Engineer: What surface of the target does this nanobody cover?

Analyst: Mainly the loop near the N-terminus and the adjoining helix of a winged helix-turn-helix transcriptional regulator from Gammaproteobacteria. Every structure and outcome here is a model's prediction, untested by experiment.

Engineer: The target sequence is MRVEMRVKTPDRVLSLLVNQPTLTLAEIAAHLGKSTSTIERAVAKLKQQNKLAFYGPKKGGYWQVLGE

The starting nanobody, numbered sequentially along its chain, is QVQLQESGGGLVQAGGSLRLSCAASRSTFGFLYMNWYRQPPGMQRELVATIAISGSRDYADSVKGRFTISRDRARNTVYLQMNSLKPEDTGVYYCNAVSPILGSDGGEQYWGQGTQVTVSS

The predicted pose of the binder on its target:
Amino acid sequence: MRVEMRVKTPDRVLSLLVNQPTLTLAEIAAHLGKSTSTIERAVAKLKQQNKLAFYGPKKGGYWQVLGE
Amino acid sequence: QVQLQESGGGLVQAGGSLRLSCAASRSTFGFLYMNWYRQPPGMQRELVATIAISGSRDYADSVKGRFTISRDRARNTVYLQMNSLKPEDTGVYYCNAVSPILGSDGGEQYWGQGTQVTVSS
């Protein structure tokens, strides 16, 4: 069976933020070629699922990818 | 960029258990997926188990309830616990890692050399 490697947007968000934890939502959207609205929804869901958290003020804060 | 090395394969009787390990030469933190594939004799390689960066796990229907994928980030190692083994589980098991590609919806794949699992009836 051939394996198709389709990468889901929430996984791309997590991977990006592991490497660049200070990106804003707009910067994440630009990196992934998605609308800001799309990224906002993905991030909100990841936060609700306890897979992503933001620490600190909107300016100068950082993302942390949660879970193992 | 990363080398993957599987271990833990061998000969086991049906109903038995094995634990496979996949050691990475460096941290795979930030990688999208870590996968186990298997190639039965004379057949195509098939996906067996996946652990995503999110921690989400997924399995082929044929192994659900019997196999468990897990990860130890401190040791850069991914495991496949295989219980209630059947002769149909015989094959070469491969570790696979998928890293992000900048500006793409795809991922770059890395493969280990494989470890033989033989389940006797």
């Amino acid at each position: 069976m051939r394996v198709e490697m389709r990468v889901k947007t929430p996984d791309r968000v997590l991977s990006l933020l592991v490497n660049q934890p200070t990106l804003t939502l707009a910067e994440i959207a630009a990196h992934l070629g998605k609308s800001t609205s799309t990224i906002e929804r993905a991030v909100a869901k990841l936060k609700q699922q306890n897979k992503l958290a933001f620490y600190g003020p909107k300016k100068g804060g950082y993302w942390q990818v949660l879970g193992e | 960029q990363v080398q993957l090395q599987e271990s833990g394969g061998g000969l086991v009787q049906a109903g038995g258990s094995l634990r496979l390990s996949c050691a990475a030469s460096r941290s795979t933190f930030g990688f999208l997926y870590m996968n186990w594939y298997r190639q039965p004799p004379g057949m195509q390689r098939e996906l067996v188990a996946t652990i995503a960066i999110s921690g989400s796990r997924d399995y082929a229907d044929s192994v659900k309830g019997r196999f468990t994928i897990s990860r130890d980030r401190a040791r850069n190692t991914v495991y496949l616990q295989m219980n209630s083994l059947k002769p149909e589980d015989t094959g070469v098991y491969y570790c696979n890692a998928v890293s992000p590609i900048l500006g793409s919806d795809g991922g770059e794949q890395y493969w280990g050399q494989g470890t033989q699992v033989t389940v006797s009836s």

Is the N35I mutant predicted to hold on as well as the starting design?

Analyst: Yes, about as well. This CDR1 position only grazes target M5 with either side chain. Binder Y33 picks up packing on target M5, and binder Q109 on target V3, to no clear benefit. The starting design remains the current lead.

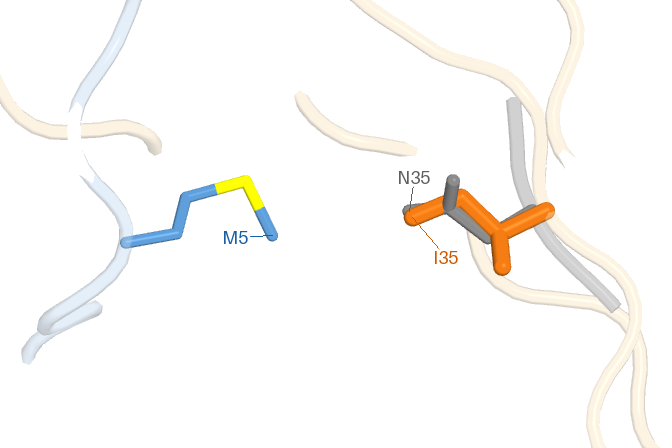
N35I beside target M5, with the old side chain gray, the new one orange and target residues blue. The close-ups each come from a single predicted structure, whose polar contacts are dashed; the text follows the consensus of the predictions, so the two can differ.

Engineer: Does I53Y make the binder stickier?

Analyst: No, it is predicted to be far less sticky. In CDR2, I53 packs against target D11, L14 and S15 on the helix. The mutant has no reliable pose, perhaps because a ring is too bulky there.

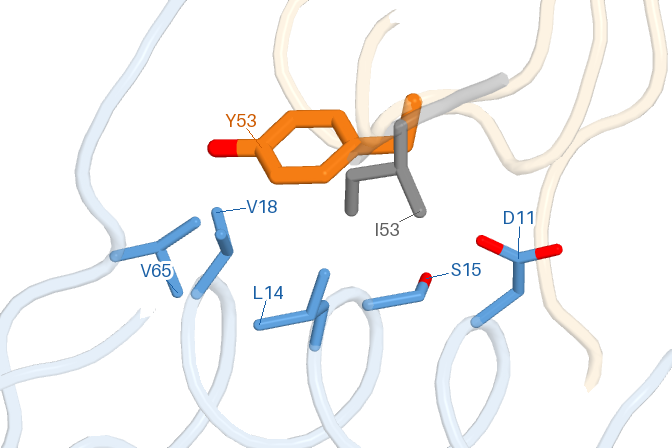
I53Y near target D11, L14 and S15.

Engineer: Could L32K give a tighter hold?

Analyst: No, the expected hold is looser. Binder L32, in CDR1, rests on target V7 and D11. Lysine leaves the placement uncertain; despite the nearby aspartate, this spot seems to prefer nonpolar packing.

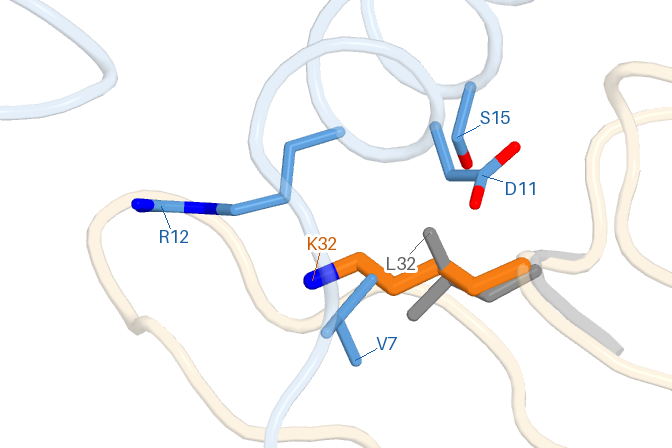
L32K near target V7, D11, R12 and S15.

Engineer: Tighter or looser binding after S54E?

Analyst: Much looser, by prediction. Binder S54, in CDR2, lies against target K51. Glutamate might seem a natural partner for lysine, but no dependable pose emerges, so space may matter more than charge.

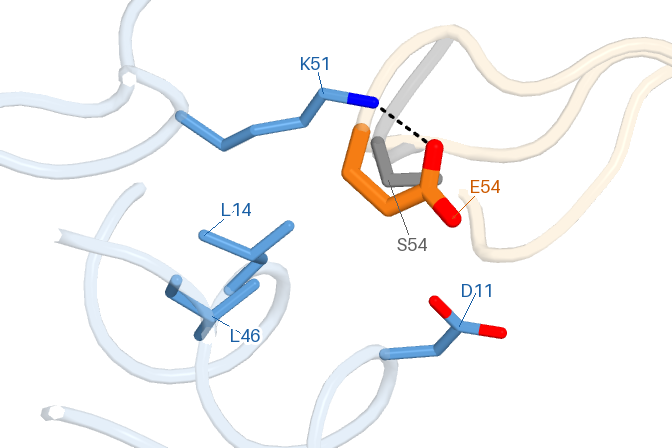
S54E near target D11, L14 and K51.

Engineer: Is Y33F/R57L a stronger binder?

Analyst: No, it is predicted to be far weaker, with no trustworthy pose. Binder Y33 packs on target V7 and D11 and hydrogen-bonds to D11 and the K8 backbone, while binder R57 merely brushes target E68. Losing the tyrosine hydroxyl is a plausible cause, though neither mutation appears alone.

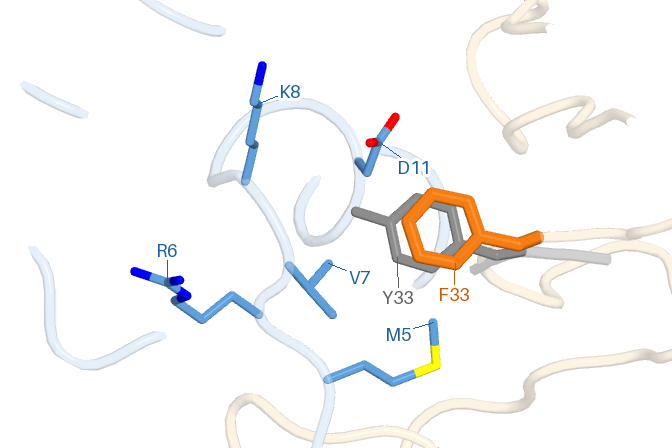
Y33F near target V7, K8 and D11.

Engineer: After G30R, does binding go down?

Analyst: Yes, predicted binding drops. The backbone of binder G30, in CDR1, hydrogen-bonds to target S15. Arginine gives that up and packs on target V18, while binder F29 loses its own contact there. New CDR3 contacts with target E4 and M5 apparently don't compensate.

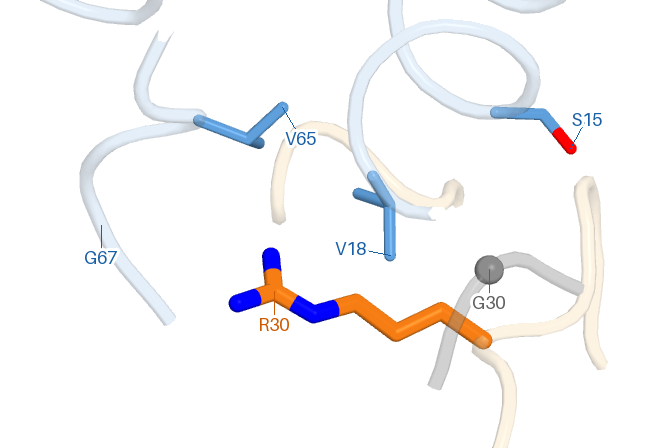
G30R near target S15 and V18.

Engineer: Does S54Y/V98I hold on as well as the current lead?

Analyst: No, the modelled hold is far poorer, and the pose is unresolved. Binder S54 touches target K51, and V98, in CDR3, packs on target M5. Both grow, so either could crowd the interface.

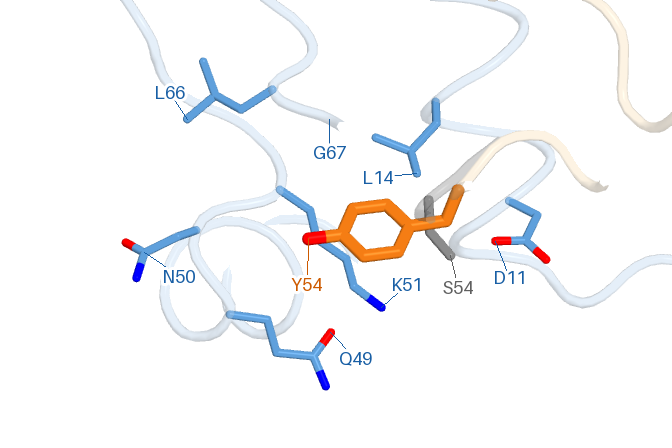
S54Y near target D11, L14 and K51.

Engineer: Does P100L make it stickier?

Analyst: Yes, it is predicted to be stickier. Proline at this CDR3 position hardly reaches target S15, whereas leucine packs on target R12, S15 and L16. Binder L32 also gains contact with target R12. The longer nonpolar side chain probably fills unused space against the helix. This mutant becomes the current lead.

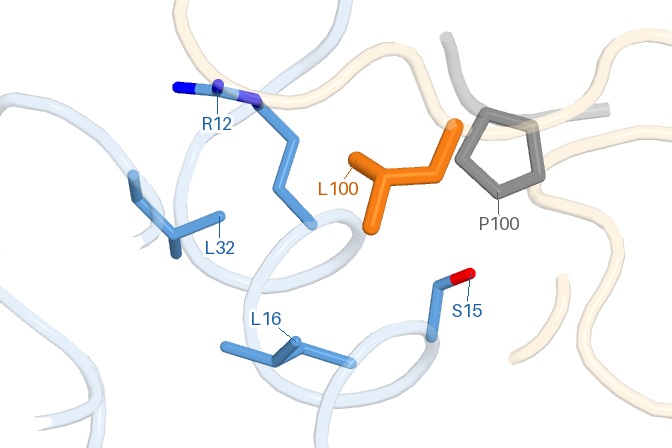
P100L near target R12, S15, L16 and L32.

Engineer: Could L32F/Y33I tighten the hold?

Analyst: No, the computed hold is much looser, with no convincing placement. In the current lead, binder L32 fits against target V7, D11, R12 and S15. Phenylalanine may fit poorly there, and isoleucine cannot make Y33's side-chain hydrogen bonds. The two effects can't be separated.

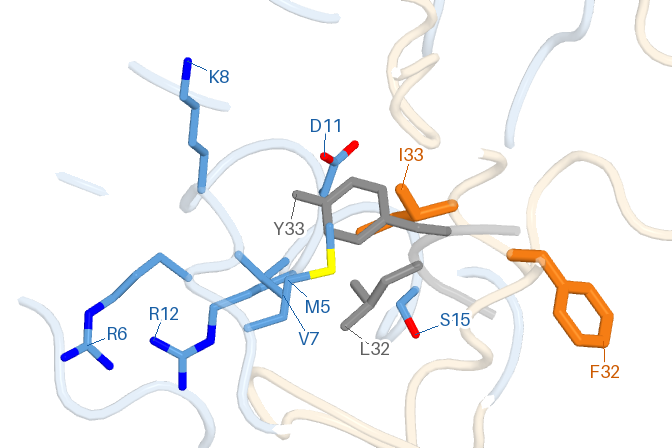
L32F/Y33I near target V7, K8, D11 and R12.

Engineer: Tighter or looser after L32R/L102P?

Analyst: Far looser, the model predicts, without settling on a pose. Arginine puts charge into binder L32's packing site, beside target R12. Binder L102 only skims target L16, H31 and L32, but proline could also distort CDR3.

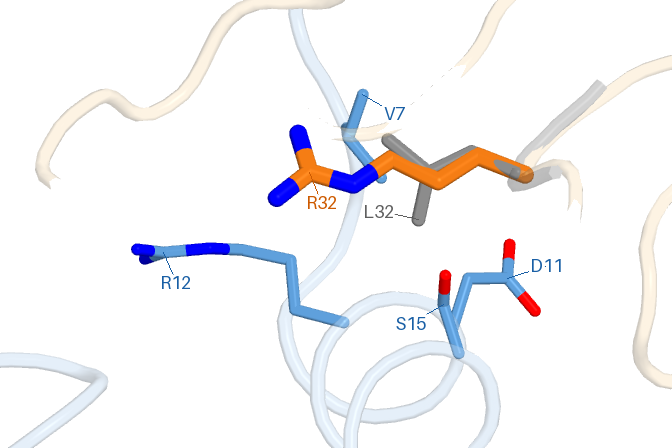
L32R near target V7, D11, R12 and S15.

Engineer: Is I53T/L102Y a stronger binder?

Analyst: No, it is expected to be much weaker. Threonine keeps only target L14 among I53's partners, and binder Y33 loses its hydrogen bond to the target K8 backbone. Binder Y102 packs on target L16 and H31 and hydrogen-bonds to Q20, but the losses seem to outweigh that.

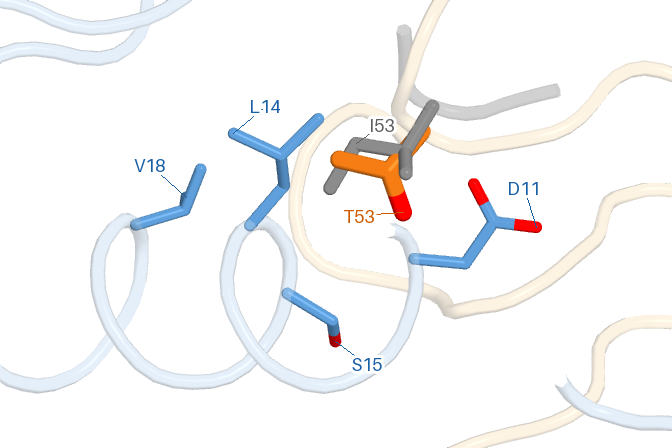
I53T near target D11, L14 and S15.

Engineer: Does binding go down with G103Y?

Analyst: No, predicted binding stays about level. Glycine in CDR3 scarcely touches target R12 and H31. Tyrosine packs on target H31 and G33 and hydrogen-bonds to the A30 backbone, and binder I101 gains a backbone hydrogen bond to target R12. These contacts don't explain the unchanged outcome, and the current lead stays.

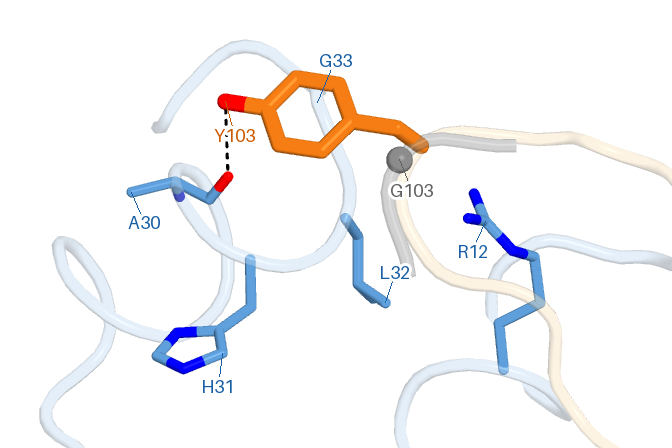
G103Y near target A30, H31 and G33.

Engineer: Does L102Y/G106W hold on as well as the current lead?

Analyst: No, less well in the prediction. Binder Y102 again reaches target L16 and Q20. Binder G106 only grazes target V7, while tryptophan lies along target E4, M5 and R6. CDR3 also gains backbone hydrogen bonds to target H31 and M5, so the contacts leave the decline unexplained.

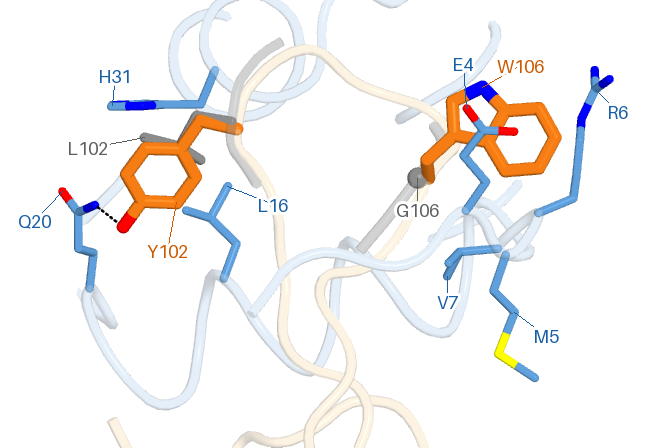
L102Y/G106W near target E4, M5, R6, L16 and Q20.

Engineer: Is the binder stickier with L102V?

Analyst: No, it is modelled as about equally sticky. Valine turns leucine's glancing contacts into packing on target H31, whose backbone now hydrogen-bonds to that of binder G103. Leucine seems dispensable here, but the mutation isn't kept.

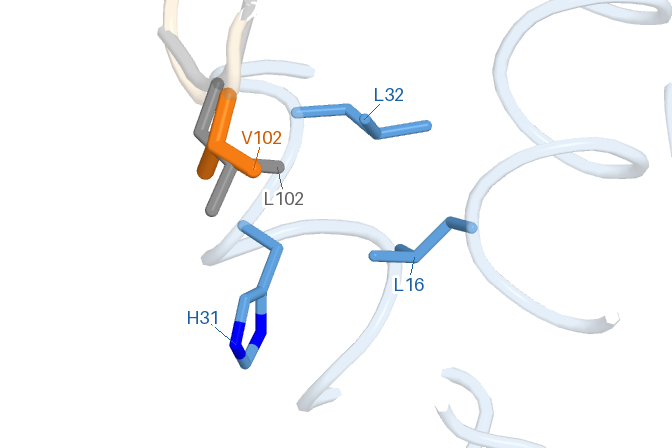
L102V near target L16, H31 and L32.

Engineer: Could G103N/G106Y give a tighter hold?

Analyst: Yes, the predicted hold is tighter. Both glycines make little contact. Binder N103 forms a backbone hydrogen bond with the target H31 backbone and also bonds to the G33 backbone. Binder Y106 packs along target E4, M5 and R6, and binder I101 gains a backbone hydrogen bond to target R12. CDR3 is plausibly better anchored, though neither mutation can take sole credit. Both join P100L in the current lead.

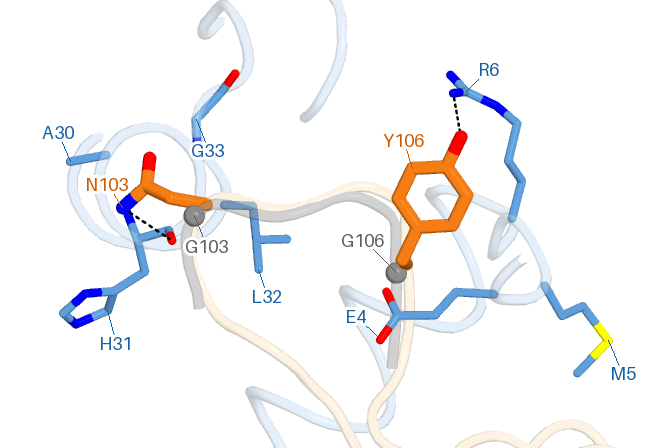
G103N/G106Y near target E4, M5, R6, H31 and G33.

Engineer: Tighter or looser after L32D?

Analyst: Much looser, as computed, with no credible pose. Aspartate replaces leucine's packing on target V7, D11, R12 and S15 with a short, charged group near D11. Together with L32K, that suggests either charge is unwelcome.

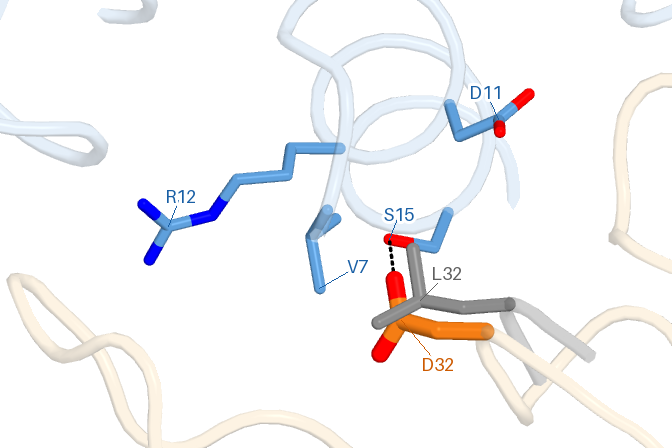
L32D near target V7, D11, R12 and S15.

Engineer: Is L100F/L102R a stronger binder?

Analyst: No, it is predicted to be far weaker. Phenylalanine keeps leucine's packing on target S15, L16 and L32 but loses R12, as does the backbone hydrogen bond from binder I101. Binder R102 packs on and hydrogen-bonds to target H31, which leucine only brushes. The weakened grip on R12 may be responsible, but either mutation could contribute.

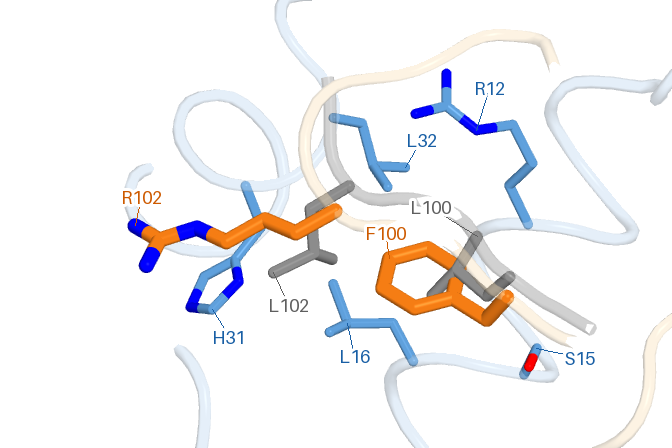
L100F/L102R near target R12, S15, L16 and H31.

Engineer: Which design comes out best?

Analyst: P100L/G103N/G106Y. It is predicted to bind far better than the start, though its modelled interface is only moderately confident. Its sequence is QVQLQESGGGLVQAGGSLRLSCAASRSTFGFLYMNWYRQPPGMQRELVATIAISGSRDYADSVKGRFTISRDRARNTVYLQMNSLKPEDTGVYYCNAVSLILNSDYGEQYWGQGTQVTVSS

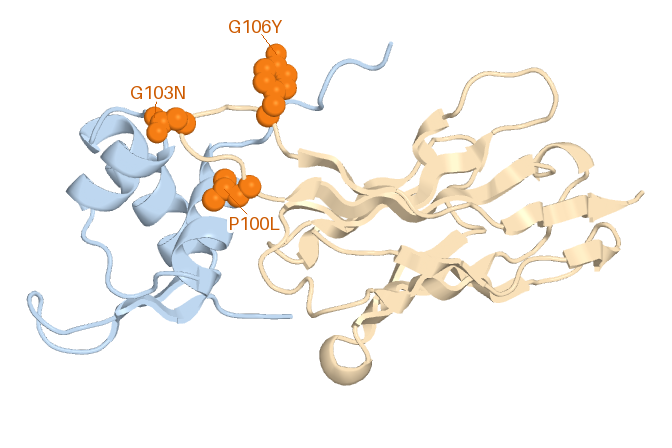
The final complex, with the target pale blue, the binder pale orange and side chains that differ from the start as orange spheres.

Engineer: So what does this target want from a binder?

Analyst: The predictions favor medium-sized aliphatic side chains against its helix: binder L32, I53 and L100, covering target D11 through L16. They favor tyrosine at binder 33, hydrogen-bonding to target D11 and the K8 backbone, with small residues at binder 30 and 54.

In CDR3, they favor N103 and Y106 as a pair, one bonding to the target backbone at H31 and G33, the other lying along E4 to R6. Charge complements this packing: in the final model, binder D105 forms salt bridges with target R6, R12 and K34, and binder R57 and framework R71 pair with target E68, though no mutant isolates those roles.

They argue against charge at binder 32, a ring at 53, glutamate at 54 and arginine at 30. Replacing Y33 and putting tyrosine at 102 also fare badly, but only alongside other mutations. Extra contacts alone don't guarantee a better predicted hold.